The starting design was a 64-residue helical minibinder directed at the Pru domain of the human proteasomal ubiquitin receptor ADRM1. All structures and binding effects described here were inferred by computation, not observed in experiments.

Target sequence: ASNKYLVEFRAGKMSLKGTTVTPDKRKGLVYIQQTDDSLIHFCWKDRTSGNVEDDLIIFPDDCEFKRVPQCPSGRVYVLKFKAGSKRLFFWMQEPKTDQDEEHCRKVNEYLNNP

Starting binder sequence: DEEELRELFEELKRILSSPKYRRIPERLEFLINQAKNGAEIERLRRIIEKMMKQLVESGRFSQQ

The predicted pose of the binder on its target:
């Protein structure tokens, strides 16, 4: 069977320690995948090892993926869980920035309109 | 075992009772009814357990 990602882009994770968010330097991949049970998964994997460290089932209307405007680089994004305080932060690693907003749009599309 | 799976599924249905999630329990119920062996039942049980864990972690459900 084909292992096809609905959305994918290179991005690193950021670690939250207390209130401080710091970049994890590893080369990463964010991707969205629909499994054979029709559930939508938001995933992050280490591109060097291939190890999938985050694999989250996302329910409709659960999350918003958006740019963090307080970060001056313009390349930090957050997966925000609407019902609670859970947030996962990422920094874009694509060589060019001109697709960052389109990747963000597609993430929201697939997470909320599966 | 099948009884354990169906008990978990009933709990999940209760958690996801809003109409906006209707398709999720419907699809899972179909898969449960089509499961033919212990491996398929165990796979579905693990999926439902993961879903419930994530609903708790996301703040949508407090399990107590």
């Amino acid at each position: 069977a084909s292992n096809k990602y609905l959305v994918e882009f290179r991005a690193g994770k950021m670690s939250l320690k207390g209130t401080t968010v710091t970049p994890d330097k590893r080369k990463g991949l964010v991707y969205i995948q629909q499994t054979d049970d029709s559930l939508i998964h938001f995933c992050w994997k280490d591109r060097t090892s291939g190890n999938v460290e985050d694999d989250l089932i996302i329910f409709p209307d659960d999350c918003e993926f958006k740019r963090v405007p307080q970060c001056p680089s313009g390349r930090v994004y957050v997966l925000k869980f609407k019902a609670g305080s859970k947030r996962l932060f990422f920094w874009m690693q694509e060589p060019k920035t001109d697709q960052d907003e389109e990747h963000c749009r597609k993430v929201n599309e697939y997470l909320n309109n599966p | 075992d099948e009884e354990e799976l169906r008990e978990l599924f009933e709990e999940l249905k209760r958690i996801l009772s809003s109409p906006k999630y209707r398709r999720i329990p419907e699809r899972l119920e179909f898969l449960i009814n089509q499961a033919k062996n212990g491996a398929e039942i165990e796979r579905l049980r693990r999926i439902i357990e993961k879903m419930m864990k994530q609903l708790v972690e996301s703040g949508r459900f407090s399990q107590q």

The binder laid its second and third helices across strands and loops of the target. At the center, its Tyr21, Ile24, Met51 and Leu55 covered a hydrophobic patch formed by target Leu39, Ile57, Phe59 and Pro60. Binder Lys50, Gln54 and Ser58 made hydrogen bonds to the target backbone. Around the rim, binder Lys20, Arg43, Lys50 and Arg60 formed salt bridges with target Asp61, Asp36, Asp55 and Asp62, respectively. Each candidate was made from the incumbent, the best design up to that point, and compared with it.

## Candidate 1: S58T

Binder Ser58, in helix 3, rested against target Phe81 and shared a backbone hydrogen bond with target Gly84. Replacing it with threonine gave a far better predicted binder, and S58T was carried forward.

Thr58 touched target Phe81 and Lys86. Elsewhere, binder Tyr21 gained a hydrogen bond to target Asp62, and binder Ile47 met target Asp37. Threonine keeps the hydroxyl and adds a methyl group, which probably improved the fit without crowding the site.

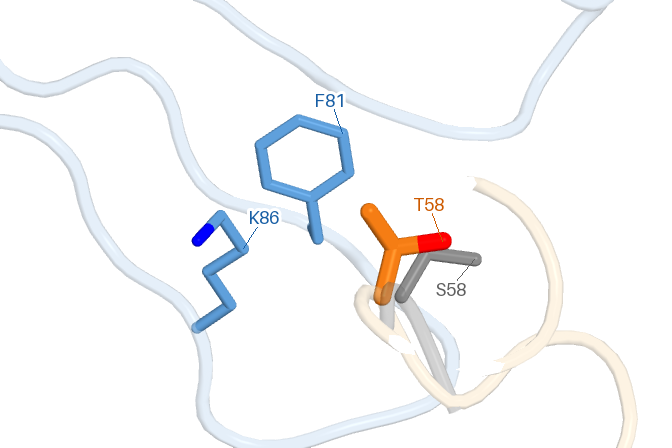
S58T is shown beside target Phe81 and Lys86, with the old side chain in gray, the new one in orange and target residues in blue. Here and below, any dashes link polar atoms that lie close in one sampled model; the discussion ignores those that don't recur across predictions.

## Candidate 2: R23V/L31N/M51I/Q54L

In helix 2, binder Arg23 grazed target Pro114, and binder Leu31 lay against target Asp37. In helix 3, Met51 spanned target Leu39, Ile57 and Phe59, while binder Gln54 contacted target Leu56 and Ile57 and hydrogen-bonded to the latter's backbone. The candidate ranked far worse and was discarded.

The binder adopted a different pose, with its Ile51 on target Phe59 and Pro60 and its Leu54 by target Ser38 and Pro114. Losing methionine's reach and glutamine's amide may have unseated helix 3, although no single substitution could be blamed.

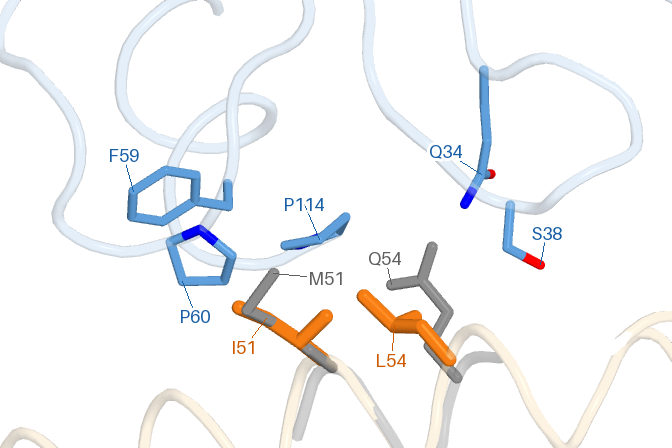
Q54L and M51I are shown with target Gln34, Ser38, Phe59, Pro60 and Pro114, with the old binder laid onto the new pose.

## Candidate 3: T58W

Tryptophan replaced binder Thr58, which touched target Phe81 and Lys86. The calculation strongly disfavored this substitution, so threonine stayed.

Trp58 reached target Phe59, Asp62, Phe81 and Ala83, and binder Phe61 gained contacts with target Ser85 and Lys86. However, binder Leu16, Lys20 and Tyr21 lost their packing against target Phe59, Asp61 and Pro60, respectively. The bulky ring seemed to gain local contact at the expense of the fit around the start of helix 2.

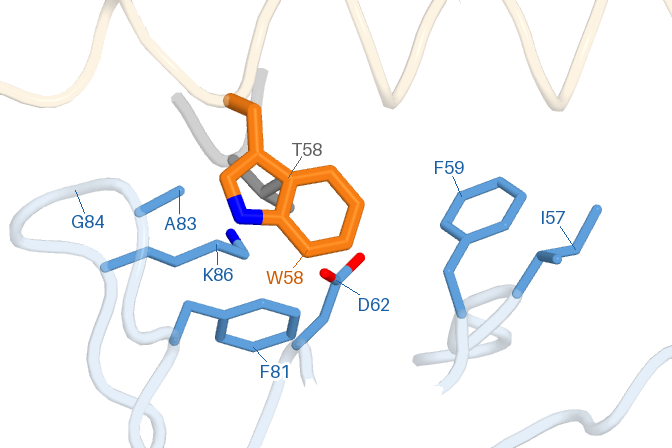
T58W is shown among target residues including Phe59, Asp62, Phe81 and Ala83.

## Candidate 4: K53R

Binder Lys53, in helix 3, had no lasting contact with the target. With arginine there, the candidate ranked about the same, and the incumbent was retained.

Arg53 also stayed free of the target, while some contacts came and went elsewhere. One that disappeared was between binder Thr58 and target Lys86, suggesting that threonine's advantage did not depend on it.

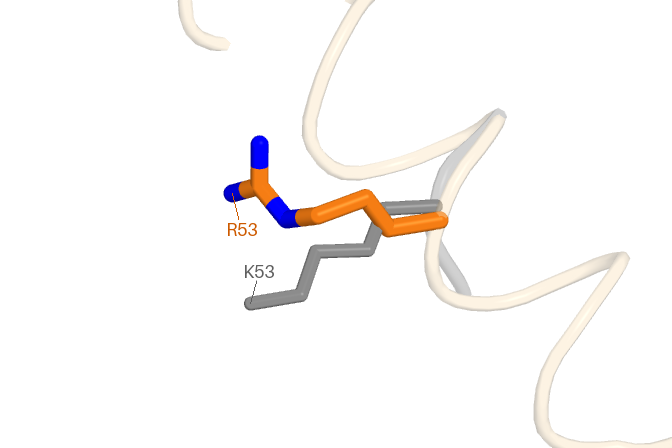
K53R is shown with no target residue close enough to be drawn.

## Candidate 5: Q54W

This substitution put tryptophan in place of binder Gln54, which lay along target Leu56 and Ile57 and hydrogen-bonded to the Ile57 backbone. It was expected to reduce affinity greatly and was not kept.

The binder could no longer be placed reliably on the target. Glutamine's slim amide is well suited to pairing with an exposed strand backbone, and the indole probably both broke that pairing and crowded the strand.

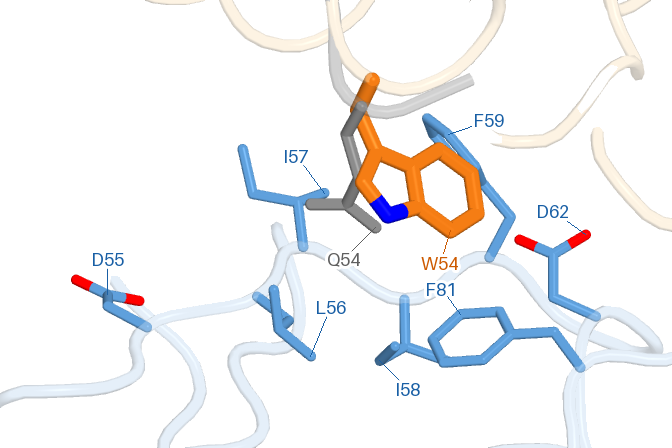
Q54W is shown with target Asp55 through Phe59, Asp62 and Phe81.

## Candidate 6: E57L

Binder Glu57, in helix 3, only brushed target Lys86. Changing it to leucine produced a far poorer predicted binder, and the incumbent stood.

Leu57 made a similarly faint contact. Binder Lys50 and Arg60 gained some packing, but binder Leu16 and Lys20 lost theirs against target Phe59 and Asp61, and binder Tyr21 lost its hydrogen bond to target Asp62. The glutamate may have offered electrostatic attraction to the target lysine, but its contacts did not explain so large an effect.

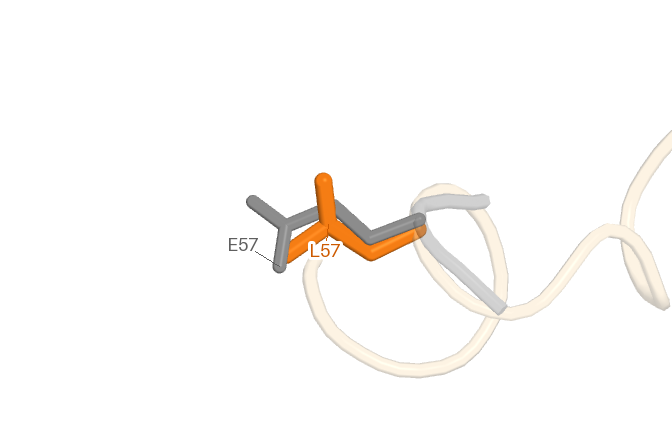
E57L is shown without target residues, none being near enough to draw.

## Candidate 7: L16W/K50Y/M51L/R60D

Binder Leu16, in a loop, touched target Phe59, and binder Lys50 contacted target Ile57 and hydrogen-bonded to the target's Asp55 backbone. Binder Met51 covered the hydrophobic patch, while binder Arg60 formed its salt bridge with target Asp62. Together, the substitutions ranked far worse and were dropped.

No dependable binding geometry emerged. New aromatic bulk, a shorter side chain over the patch, or a carboxylate facing target Asp62 could each have contributed.

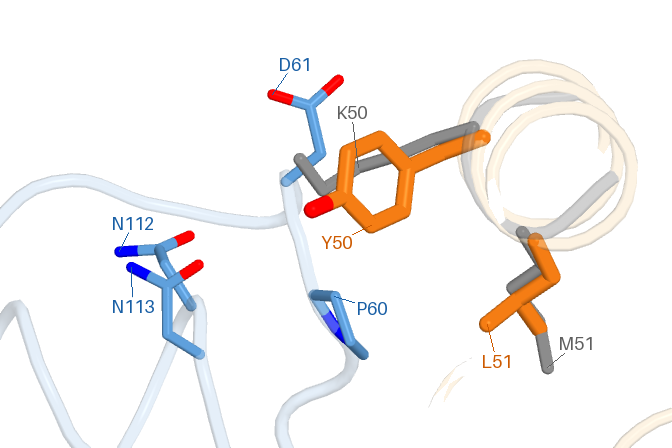
K50Y and M51L are shown with target Pro60, Asp61, Asn112 and Asn113, with the old binder superimposed on the new pose.

## Candidate 8: R60I

Binder Arg60, in the loop after helix 3, lay against target Asp62 and Ala83 and paired its charge with the aspartate. Isoleucine at this position was favored by the calculation, and R60I joined S58T in the incumbent.

Ile60 still touched target Asp62. The salt bridge was gone, as were the hydrogen bond from binder Tyr21 to that aspartate and the contact of binder Thr58 with target Lys86. The contacts therefore did not explain the gain. One possibility is that an exposed salt bridge repaid little of the cost of immobilizing a long arginine.

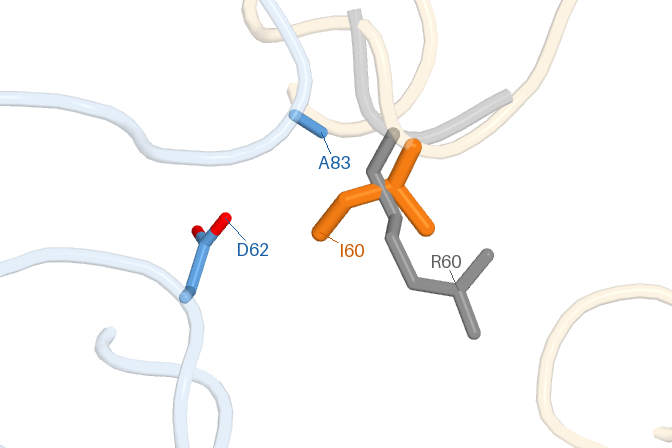
R60I is shown beside target Asp62 and Ala83.

## Candidate 9: L16F/R43H/Q54W/I60Y

Binder Leu16 touched target Phe59, and binder Arg43 skimmed target Asp37. Binder Gln54 held the target's Ile57 backbone, and binder Ile60 met target Asp62. This combination was expected to reduce affinity sharply, leaving the incumbent unchanged.

Its position on the target was uncertain. Q54W had already behaved this way alone and may have been sufficient, so little could be learned about the other substitutions.

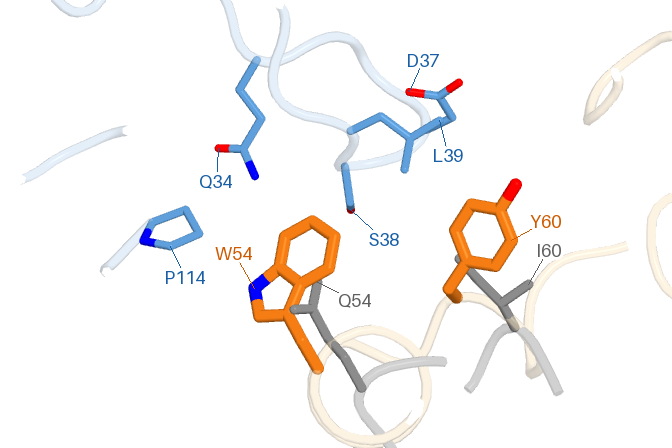
Q54W and I60Y are shown with target Gln34, Asp37, Ser38, Leu39 and Pro114, with the old binder overlaid on the new pose.

## Candidate 10: K20F/L55W

Binder Lys20, in helix 2, formed a salt bridge with target Asp61, and binder Leu55, in helix 3, sat against target Phe59. With aromatic residues at both positions, the design was a much poorer predicted binder and was set aside.

The calculation found no trustworthy pose. Phenylalanine cannot complement an aspartate's charge, and tryptophan may have overfilled the space beside target Phe59, but the effects were not separated.

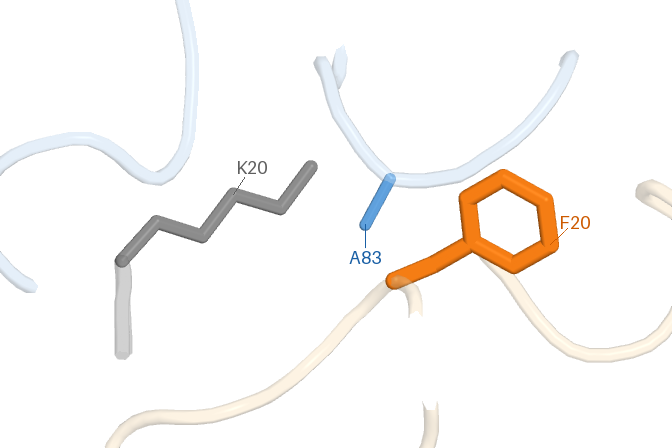
K20F is shown with target Ala83, with the old binder laid onto the new pose.

## Candidate 11: L28Q/Q34N/I47T/K53R

Of these binder residues, only Ile47 in helix 3 had a steady partner, target Asp37. Binder Leu28 and Gln34 in helix 2, and Lys53 in helix 3, had none. The candidate ranked better, and all four substitutions were carried forward.

Binder Gln28 and Thr47 lightly touched target Asp37 and Leu39, and the threonine also grazed target Ile57. Binder Asn34 and Arg53 remained unengaged, while binder Ile60 gained contact with target Phe59. Polar side chains may have suited the surroundings of target Asp37 better than hydrocarbon did. The gain belonged to the set, although K53R alone had earlier made little difference.

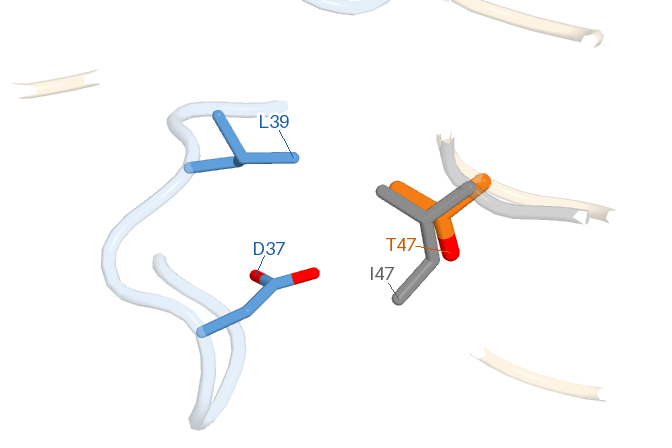
I47T is shown beside target Asp37 and Leu39.

## Candidate 12: F30E

Glutamate replaced binder Phe30, a helix 2 residue with no persistent target contact. Predicted affinity was essentially unchanged, and the substitution was not adopted.

Glu30 did not engage the target either, although binder Arg27 gained contact with target Asp37. This drastic chemical change was probably tolerated because it lay outside the interface.

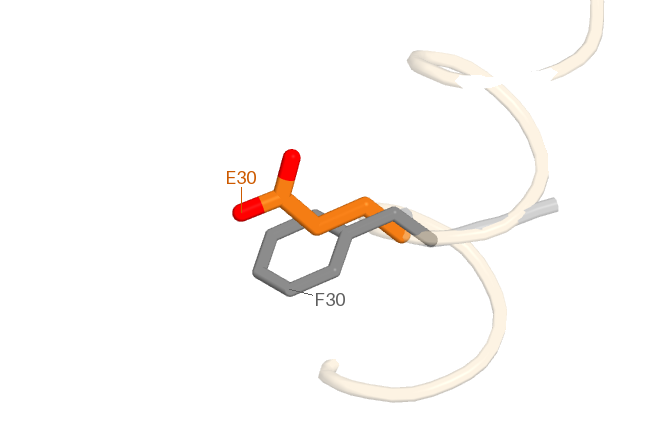
F30E is shown with no target residue within drawing range.

## Candidate 13: E2L/R46A

Neither binder Glu2, in helix 1, nor binder Arg46, in helix 3, touched the target consistently. The calculation slightly favored the pair of substitutions, and this candidate became the incumbent.

Leu2 and Ala46 likewise lacked steady partners, and binder Ile24 lost a contact with target Pro60. The interface offered no clear explanation for the small gain.

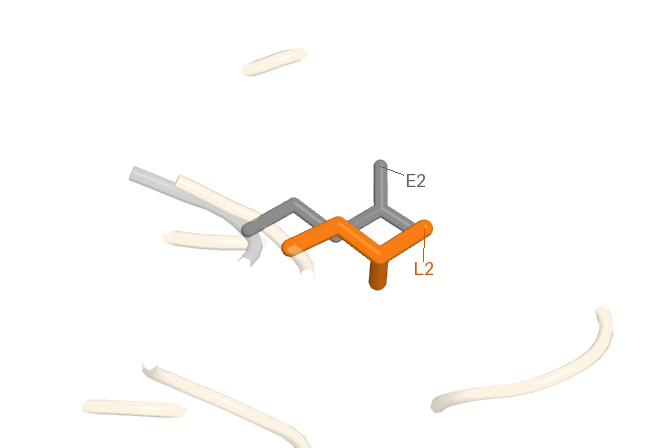
E2L is shown with no target residue near enough to appear.

## Candidate 14: R27S/K50W

Binder Arg27, in helix 2, hydrogen-bonded to target Ser38. Binder Lys50 lay along target Asp55 and Ile57 and hydrogen-bonded to the aspartate's backbone. The candidate ranked far worse, so both basic residues were retained.

No reliable arrangement of the complex was found. Serine was probably too short to replace arginine, and tryptophan lacks lysine's flexibility and charge. Either or both could have been responsible.

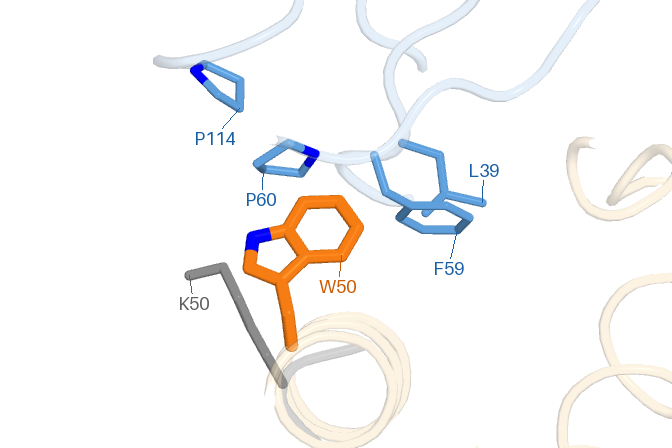
K50W is shown with target Leu39, Phe59, Pro60 and Pro114, with the old binder superimposed on the new pose.

## Candidate 15: I15A/N37S/I60V/Q63P

Binder Ile60 contacted target Phe59 and Asp62, whereas binder Ile15 in helix 1 and the loop residues Asn37 and Gln63 had no regular target partners. The calculation showed no clear preference, and the incumbent remained.

Val60 only grazed target Asp62 and Ala83. Binder Lys20 switched its salt bridge from target Asp61 to Asp62, and binder Tyr21 gained contact with target Phe59 and a hydrogen bond to target Asp62. These adjustments may have offset the smaller side chain's reduced packing.

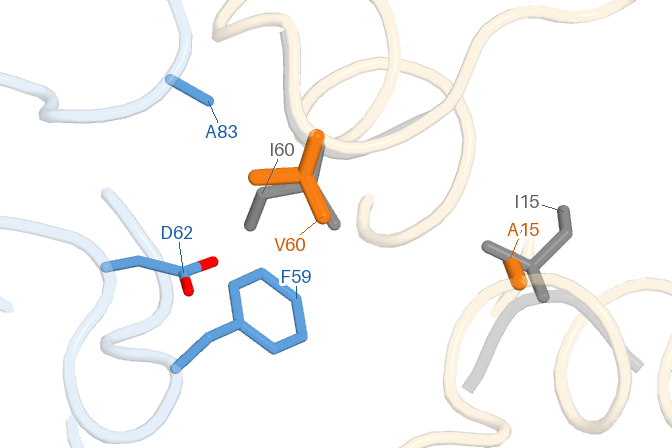
I60V and I15A are shown with target Phe59, Asp62 and Ala83.

## The final design and the target's preferences

The best design overall was candidate 13, carrying E2L/L28Q/Q34N/R46A/I47T/K53R/S58T/R60I. It was a far better predicted binder than the starting design, and its interface was modelled with confidence.

Final binder sequence: DLEELRELFEELKRILSSPKYRRIPERQEFLINNAKNGAEIERLRATIEKMMRQLVETGIFSQQ

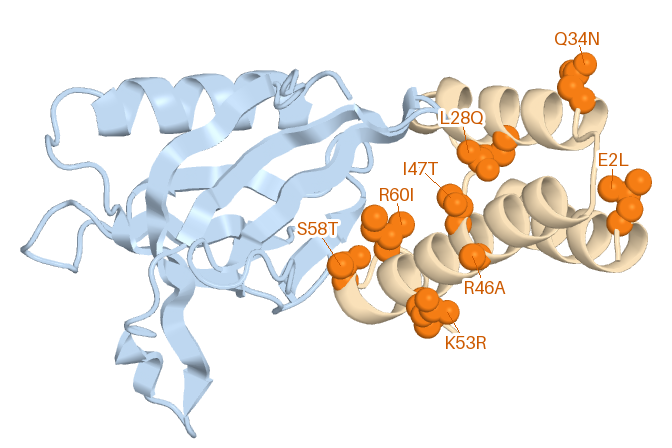
The whole final complex is shown with the target in pale blue, the binder in pale orange and the side chains that differ from the start as orange spheres.

The predictions favored a binder that covered target Leu39, Ile57 and Phe59 with medium-sized hydrophobic side chains, supplied here by binder Leu16, Ile24, Met51 and Leu55, with binder Tyr21 on target Pro60. They also favored keeping the surrounding polar links: binder Gln54 and Lys50 to the backbone of target Ile57 and Asp55, binder Arg27 to target Ser38, and binder Lys20 to the target's acidic loop. Of these binder residues, only Gln54 was substituted alone, so the case for the others rested on their contacts and on combined changes.

The clearest predicted gains came from compact, branched side chains at the edge of the interface: threonine at binder position 58, beside target Phe81, and isoleucine at binder position 60, beside target Phe59 and Asp62. Polar residues at binder positions 28 and 47 were favored as part of a group. The predictions argued against replacing binder Glu57 with leucine, and most consistently against adding large aromatic residues to the contact face. Tryptophan was strongly disfavored on its own at binder positions 54 and 58, as was every combination that placed it at 16, 50 or 55.